User: A phenylalanine on one of the target's helices, close to a strand carrying two leucines, marks this site on the antibiotic biosynthesis monooxygenase of Nocardioides immobilis. How does this nanobody meet it?

Target: MSSPTPPEAPRTVSRGAASEAERVPALVGGGSSAAHQPRAHRRALDAHSSQGRNGMSVLVMVTITPKPECLDELTEKLQSAISAFHAEPGCDLYALHRTEDQIVAIERWRDADAFRAHQGGDAARSGAAMMAGKLARSPELQLLQALPAGDPAKGAVRP

Starting nanobody: QVQLQESGGGLVQAGGSLRLSCAASERTSRFLTVGWFRQGPGKEREFAAAILWYTGGTYYADSVKGRFTISRDNDKNTVYLQMNSLKPDDTAVYYCAATGRLNLERIREEDFYRYWGQGTQVTVSS

Computed backbone of the complex, before any changes:
């Protein structure tokens, strides 16, 4: 068995497991493991009991790259599902955007526990299922650190 | 600046176990993905395992699946690699790596990870 080499960059698309749904479900707000409902409840209780820095908000950018023929369909479906995300405890912002070929969400969650619960929650799993087989590549998440400046109404992503 | 430090390496006989630790200098909310890579003598560095910080999802190279377990300790902001049933072929420098990005198609790629530790040597004797 040889070590995976740096030239595995083509592996991002080549896919030994060619385009099966297993590459989709985990990234867009869903954990890859089974339902987390018991764990989400336990973690929420833990968050209430531990004070520290658990109150820091989580700001994340999510980039979804549909297959070109699926872009309009997925845009409409995500817009229709947005109210479920907004109803989740600790969702302070969930705003959809689109480029020519990608859907981009900017999300803010009250704290780490809220974000964790979102990733393991029913709405995230439903969104992942909606996208199965329709993405050109796996979703990407990036943590953002806010850099507030100037007029708060203009220099921050929603207070 | 984020600094990663590995510990727990050493010499062990085949069939034995070791647990590696990876500690970050800052709050780990700056990570979405943490992984372990290893480089054996005369070989290229290869992926061993990764964990998704918030959900706990885990991923392994075929060569270590079933023998290695990656985990984290929420209270200590530390990621562990439990290595059981070690073989001489597991001899390598083991590196902890982390990124504020999550992309399951790239989780096994070295250049996906932003922050790297200096490595800890694991030597498995026969």
């Amino acid at each position: 068995m040889s070590s995976p080499t740096p030239p595995e960059a083509p592996r991002t698309v080549s896919r030994g497991a060619a385009s099966e749904a297993e590459r989709v479900p985990a990234l867009v707000g869903g954990g890859s493991s089974a339902a987390h409902q018991p764990r989400a409840h336990r973690r929420a209780l833990d968050a209430h009991s531990s004070q520290g820095r658990n109150g820091m908000s989580v700001l994340v950018m999510v980039t979804i790259t549909p297959k070109p023929e699926c872009l309009d369909e997925l845009t409409e479906k995500l817009q229709s599902a947005i109210s479920a995300f907004h109803a989740e405890p600790g969702c302070d912002l969930y705003a959809l955007h689109r480029t020519e070929d990608q859907i981009v969400a900017i999300e803010r969650w009250r704290d780490a526990d809220a974000f964790r619960a979102h990733q393991g929650g029913d709405a995230a799993r439903s969104g992942a299922a909606m996208m199965a087989g329709k993405l050109a590549r796996s979703p990407e998440l990036q943590l953002l650190q806010a850099l507030p400046a100037g007029d708060p109404a203009k220099g921050a992503v929603r207070p | 600046q984020v600094q990663l430090q590995e510990s727990g390496g050493g010499l062990v006989q085949a069939g034995g176990s070791l647990r590696l630790s990876c500690a970050a200098s800052e709050r780990t909310s700056r990570f979405l993905t943490v992984g372990w890579f290893r480089q054996g003598p005369g070989k290229e560095r290869e992926f061993a395992a990764a964990i998704l910080w918030y959900t706990g999802g885990t991923y392994y190279a075929d060569s270590v699946k079933g023998r290695f377990t990656i985990s984290r300790d929420n209270d200590k902001n530390t990621v562990y690699l439990q290595m059981n049933s070690l073989k001489p072929d597991d001899t390598a420098v083991y590196y902890c790596a982390a990124t504020g990005r999550l992309n399951l198609e790239r989780i096994r790629e070295e250049d996906f990870y932003r922050y790297w530790g200096q490595g800890t040597q694991v030597t498995v004797s026969s």

Expert: All structures and binding effects here are computed, not measured. Numbering is sequential along each chain, with no antibody scheme.

In CDR3, Gly100 and Leu102 form backbone hydrogen bonds with target Leu143 and Leu141, while Glu105 bonds to target Ser138. Leu32 of CDR1 rests on the same leucines. In CDR2, Tyr54 lies against the target helix at Ala112, Phe115 and Arg116. Each step modifies the parent, meaning the best design so far.

User: What does S29D/E105D do?

Expert: It outperforms the start in silico and becomes the parent, in a different pose. Asp29 grazes target Leu143, where serine has no steady partner. Asp105 keeps glutamate's hydrogen bonds to target Ser138 but gives up packing on Arg137. A shorter acid may suit this loop, though neither change is tested alone.

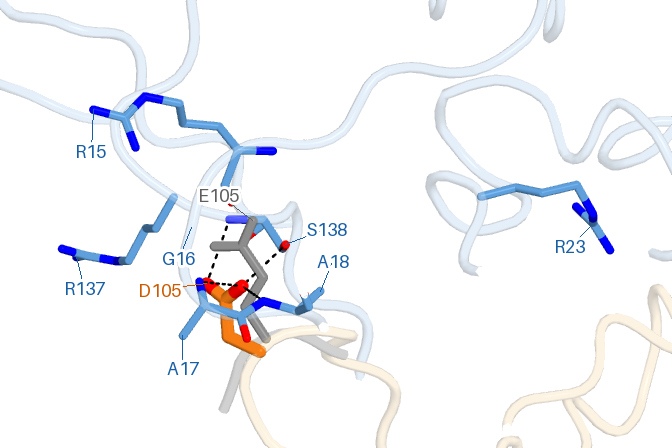
E105D near target Arg137 and Ser138, with the old side chain gray, the new one orange and target residues blue. The close-ups each come from a single predicted structure, whose polar contacts are dashed; the text counts only contacts that most of the models share.

User: And F31G/L32E/R101G?

Expert: The calculation strongly disfavors it and finds no reliable pose. In the parent, Phe31 brushes target Leu143, Leu32 covers Leu141 through Leu143, and Arg101 leans on Gln142. A charge facing leucines and two flexible glycines could each contribute.

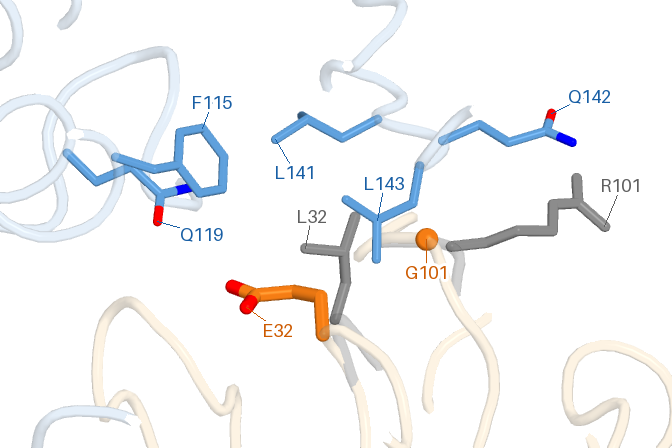
L32E/R101G overlaid on the parent's pose, by target Leu141, Gln142 and Leu143.

User: What about E26L/R30H?

Expert: It is predicted to be tolerated without gain, so the parent stays. Position 26 in CDR1 has no lasting contact either way. His30 keeps arginine's light touch on target Leu143 and loses that on Gln145, apparently a minor contact.

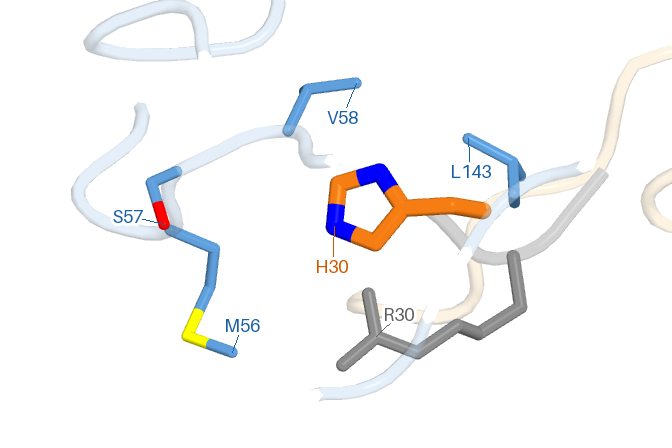
R30H near target Met56 and Leu143, with the parent overlaid on the new pose.

User: How does D29N/F31L/I107L fare?

Expert: It comes out level in silico and is not kept. Asn29 trades a glancing contact with target Leu143 for a hydrogen bond to the Ser57 backbone. Leu31 skims Leu143 as phenylalanine does, and CDR3 position 107 stays unengaged. Binder Leu32 loses target Gln142, possibly offsetting the new bond.

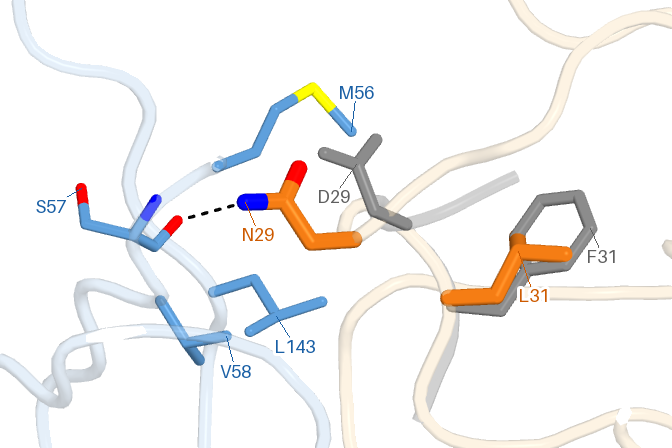
D29N/F31L near target Ser57 and Leu143, with the parent overlaid on the new pose.

User: What happens with Y54N/G56F?

Expert: This variant is predicted to bind more weakly and is dropped. Asn54 bonds to the backbone of target Arg116 and meets Gln119, but lacks tyrosine's contacts with Ala112 and Phe115. Phe56 reaches target Pro25 and Gln119, whereas glycine only grazes Arg23. Binder Trp53 settles onto the helix while Thr55 leaves it. The rearranged CDR2 may not replace what the tyrosine ring supplies.

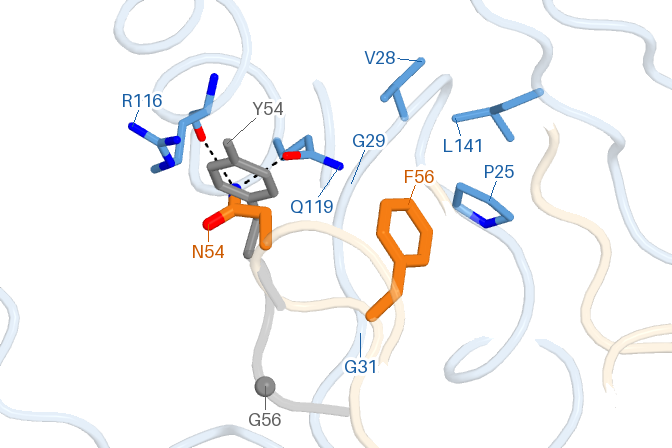
Y54N/G56F with target Pro25, Arg116 and Gln119.

User: And R30F/N103K?

Expert: It underperforms in silico. Phe30 rests on target Gln145, which arginine only brushes. Lys103 keeps asparagine's packing on target Glu140 and adds hydrogen bonds to Ser138, while binder Asp105 loses its packing and backbone bond there. Lysine may be displacing a useful neighbor, and a new salt bridge from binder Arg101 to Glu140 does not rescue the step.

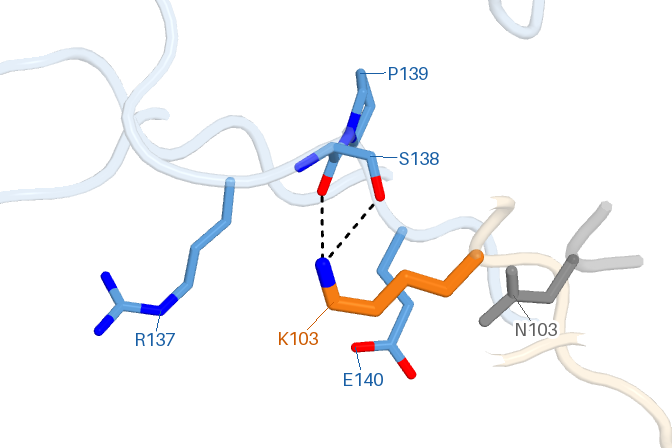
N103K beside target Ser138 and Glu140.

User: What of N103S/I107L/E110P?

Expert: Predicted binding is about the same, and the parent stands. Ser103 exchanges packing on target Glu140 for a hydrogen bond to Ser138, and position 107 remains free. Pro110, unlike glutamate, meets target Pro7 and Pro10. CDR3 also gains backbone bonds to Ser138, so added contacts need not mean an advantage.

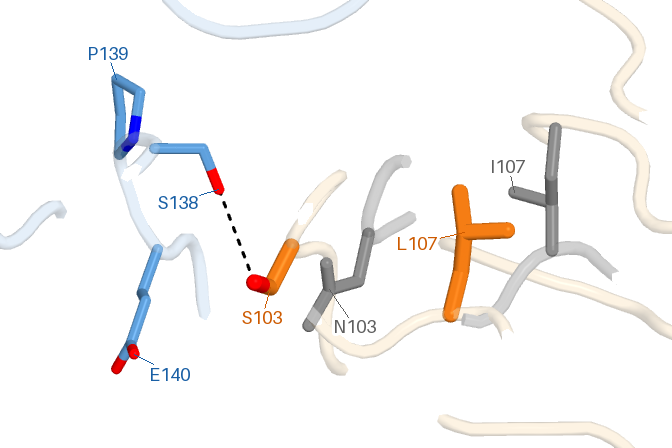
N103S/I107L with target Ser138, Pro139 and Glu140.

User: How about L104K/D105S?

Expert: The pair is predicted to be damaging. Leu104 lies against target Pro25 in the parent, but lysine finds no stable partner. Ser105 still bonds to target Ser138, without aspartate's packing or its bond to the backbone. Either loss could loosen this stretch of CDR3, even though binder Arg101 again pairs with target Glu140.

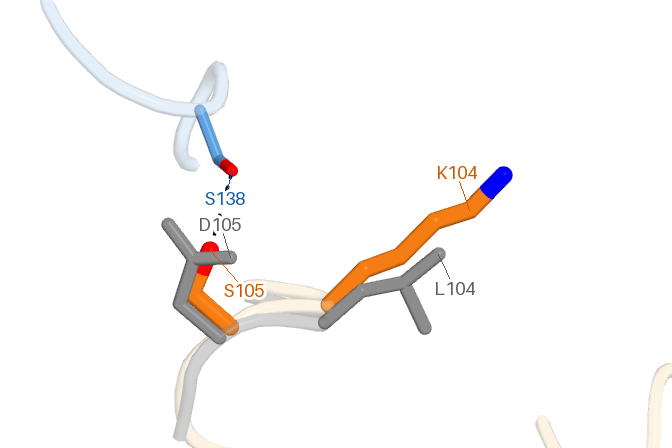
L104K/D105S near target Ser138, with the parent overlaid on the new pose.

User: What does E26K/R27I/T55A give?

Expert: The calculation has no real preference, so nothing carries forward. Position 26 stays off the target, and Ile27 loses arginine's faint contact with target Gln145. Ala55 sits against target Gln119 as threonine does, suggesting that the hydroxyl is dispensable.

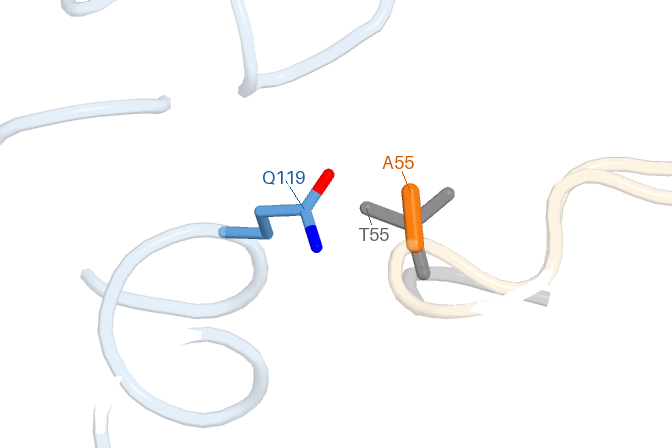
T55A beside target Gln119, with the parent overlaid on the new pose.

User: And G57M/Y59L?

Expert: These changes are predicted to be tolerated, but are not adopted. Position 57 moves its light touch from target Arg23 to Arg15. Leu59 loses tyrosine's packing on target Glu22 and its bond to the Arg23 backbone, so this edge of CDR2 seems to contribute little.

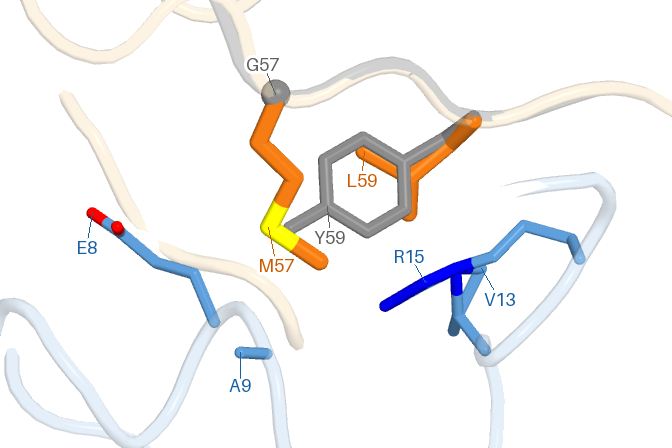
G57M/Y59L near target Val13 and Arg15, with the parent overlaid on the new pose.

User: What about Y59N/D105Y?

Expert: It underperforms by a wide margin in silico. Asn59 sheds the same contacts as the tolerated Leu59, which points suspicion at position 105. There tyrosine abandons target Ser138 for Val13 and Ala17. A bulky ring probably cannot reproduce the compact carboxylate's hydrogen bonds.

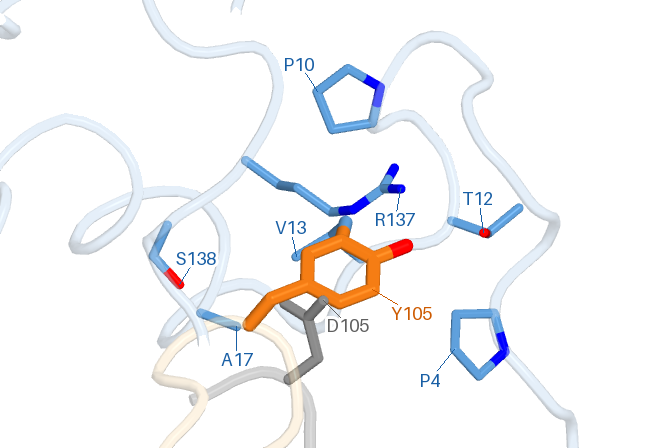
D105Y with target Val13, Ala17 and Ser138.

User: How does F31I/L52N/T58A do?

Expert: It is predicted to bind more tightly and becomes the parent. Asn52 in CDR2 hydrogen-bonds to target Gln119, where leucine has no steady contact. Ile31 still skims target Leu143, and Ala58 loses threonine's slight touch on Ala21. As the pose shifts, binder Arg30 bonds to target Gln145 and Arg101 forms a salt bridge with Glu140, while Leu32 leaves Gln142. Pairing two amides plausibly helps, but the credit belongs to the changes together.

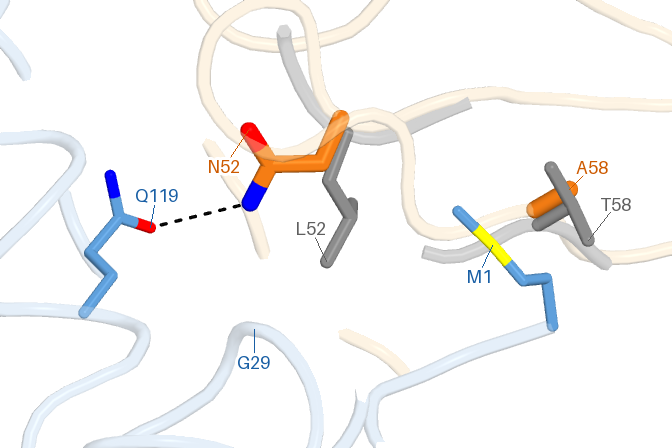
L52N/T58A with target Gly29 and Gln119, the previous parent overlaid on the new pose.

User: And Y54H/R101N/R108L?

Expert: The calculation disfavors it. His54 keeps target Phe115 and Arg116, adding a backbone bond to the latter, but loses Ala112. Asn101 forfeits the salt bridge to target Glu140 and only grazes the strand. Leu108 gains a contact with target Val13 that arginine lacks, apparently too little to compensate for the shorter side chains at 54 and 101.

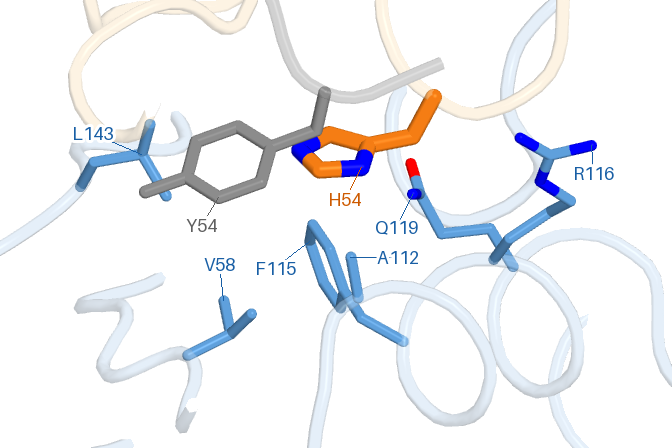
Y54H against target Ala112, Phe115 and Arg116.

User: What does G57R/N103T do?

Expert: It is neutral in silico, leaving the parent in place. Neither residue at 57 holds the target. Thr103 retains packing on target Glu140 and adds a bond to the Pro139 backbone, while binder Arg101 loses its salt bridge. The two effects may cancel.

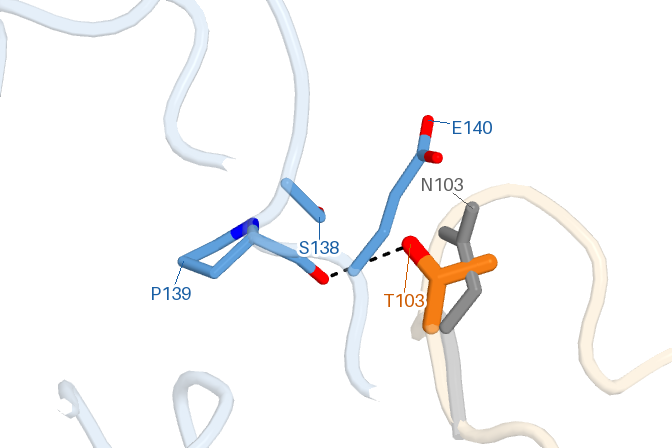
N103T near target Pro139 and Glu140, with the parent overlaid on the new pose.

User: And I31G/Y54D/Y59V?

Expert: It is predicted to be severely damaging, and the pose is different. Gly31 still brushes target Leu143, and Val59 loses what is now only a faint contact with target Gly29. Asp54 touches target Arg116 and bonds to Gln119 but leaves Ala112 and Phe115. Losing the ring is a likely cause, though glycine may also unsettle CDR1.

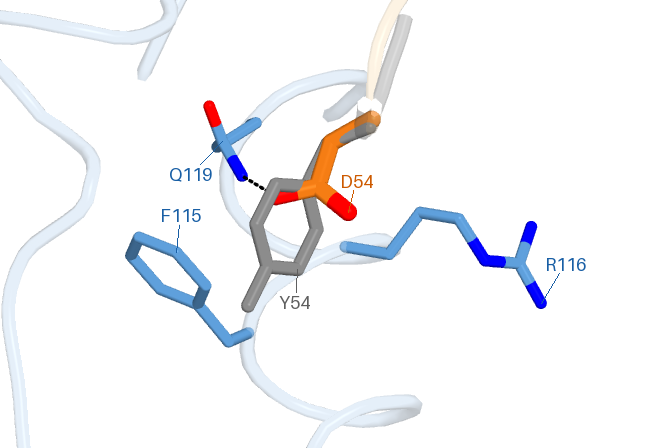
Y54D by target Phe115, Arg116 and Gln119, with the parent overlaid on the new pose.

User: Which design comes out best overall?

Expert: The one carrying S29D/F31I/L52N/T58A/E105D, which far outperforms the start in silico and has a confidently predicted interface.

Final nanobody: QVQLQESGGGLVQAGGSLRLSCAASERTDRILTVGWFRQGPGKEREFAAAINWYTGGAYYADSVKGRFTISRDNDKNTVYLQMNSLKPDDTAVYYCAATGRLNLDRIREEDFYRYWGQGTQVTVSS

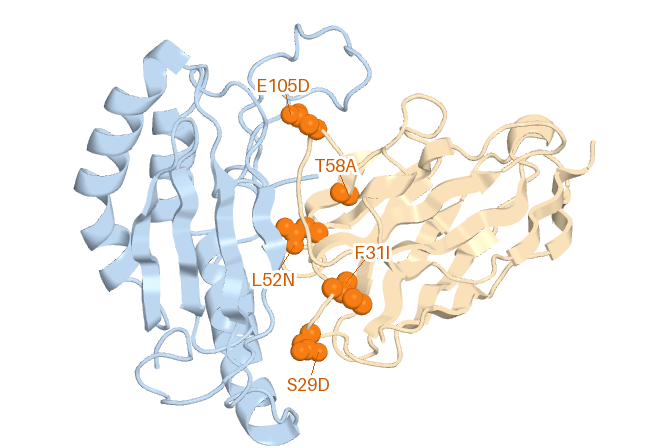
The final complex, with the target pale blue, the binder pale orange and side chains that differ from the start as orange spheres.

User: What does this target want from a binder?

Expert: The predictions favor backbone pairing of binder Gly100 and Leu102 with target Leu143 and Leu141, with a hydrophobic Leu32 alongside. On the helix, they favor a large aromatic at binder position 54, covering target Ala112, Phe115 and Arg116, with Asn52 and a small residue at 55 meeting Gln119. At target Ser138, they favor a short acid, binder Asp105.

Binder Arg101 reaches target Glu140 and Gln142, and Arg30 reaches Gln145, although the salt bridge alone does not track the outcome. Small polar residues are tolerated at binder position 103, and positions 26, 57 and 107 appear permissive.

The calculation disfavors combinations that shrink binder Tyr54 or Arg101, put a charge at 32, place lysine at 103 or 104, or replace Asp105 with serine or tyrosine. Because every step combines changes, each of these preferences remains an inference.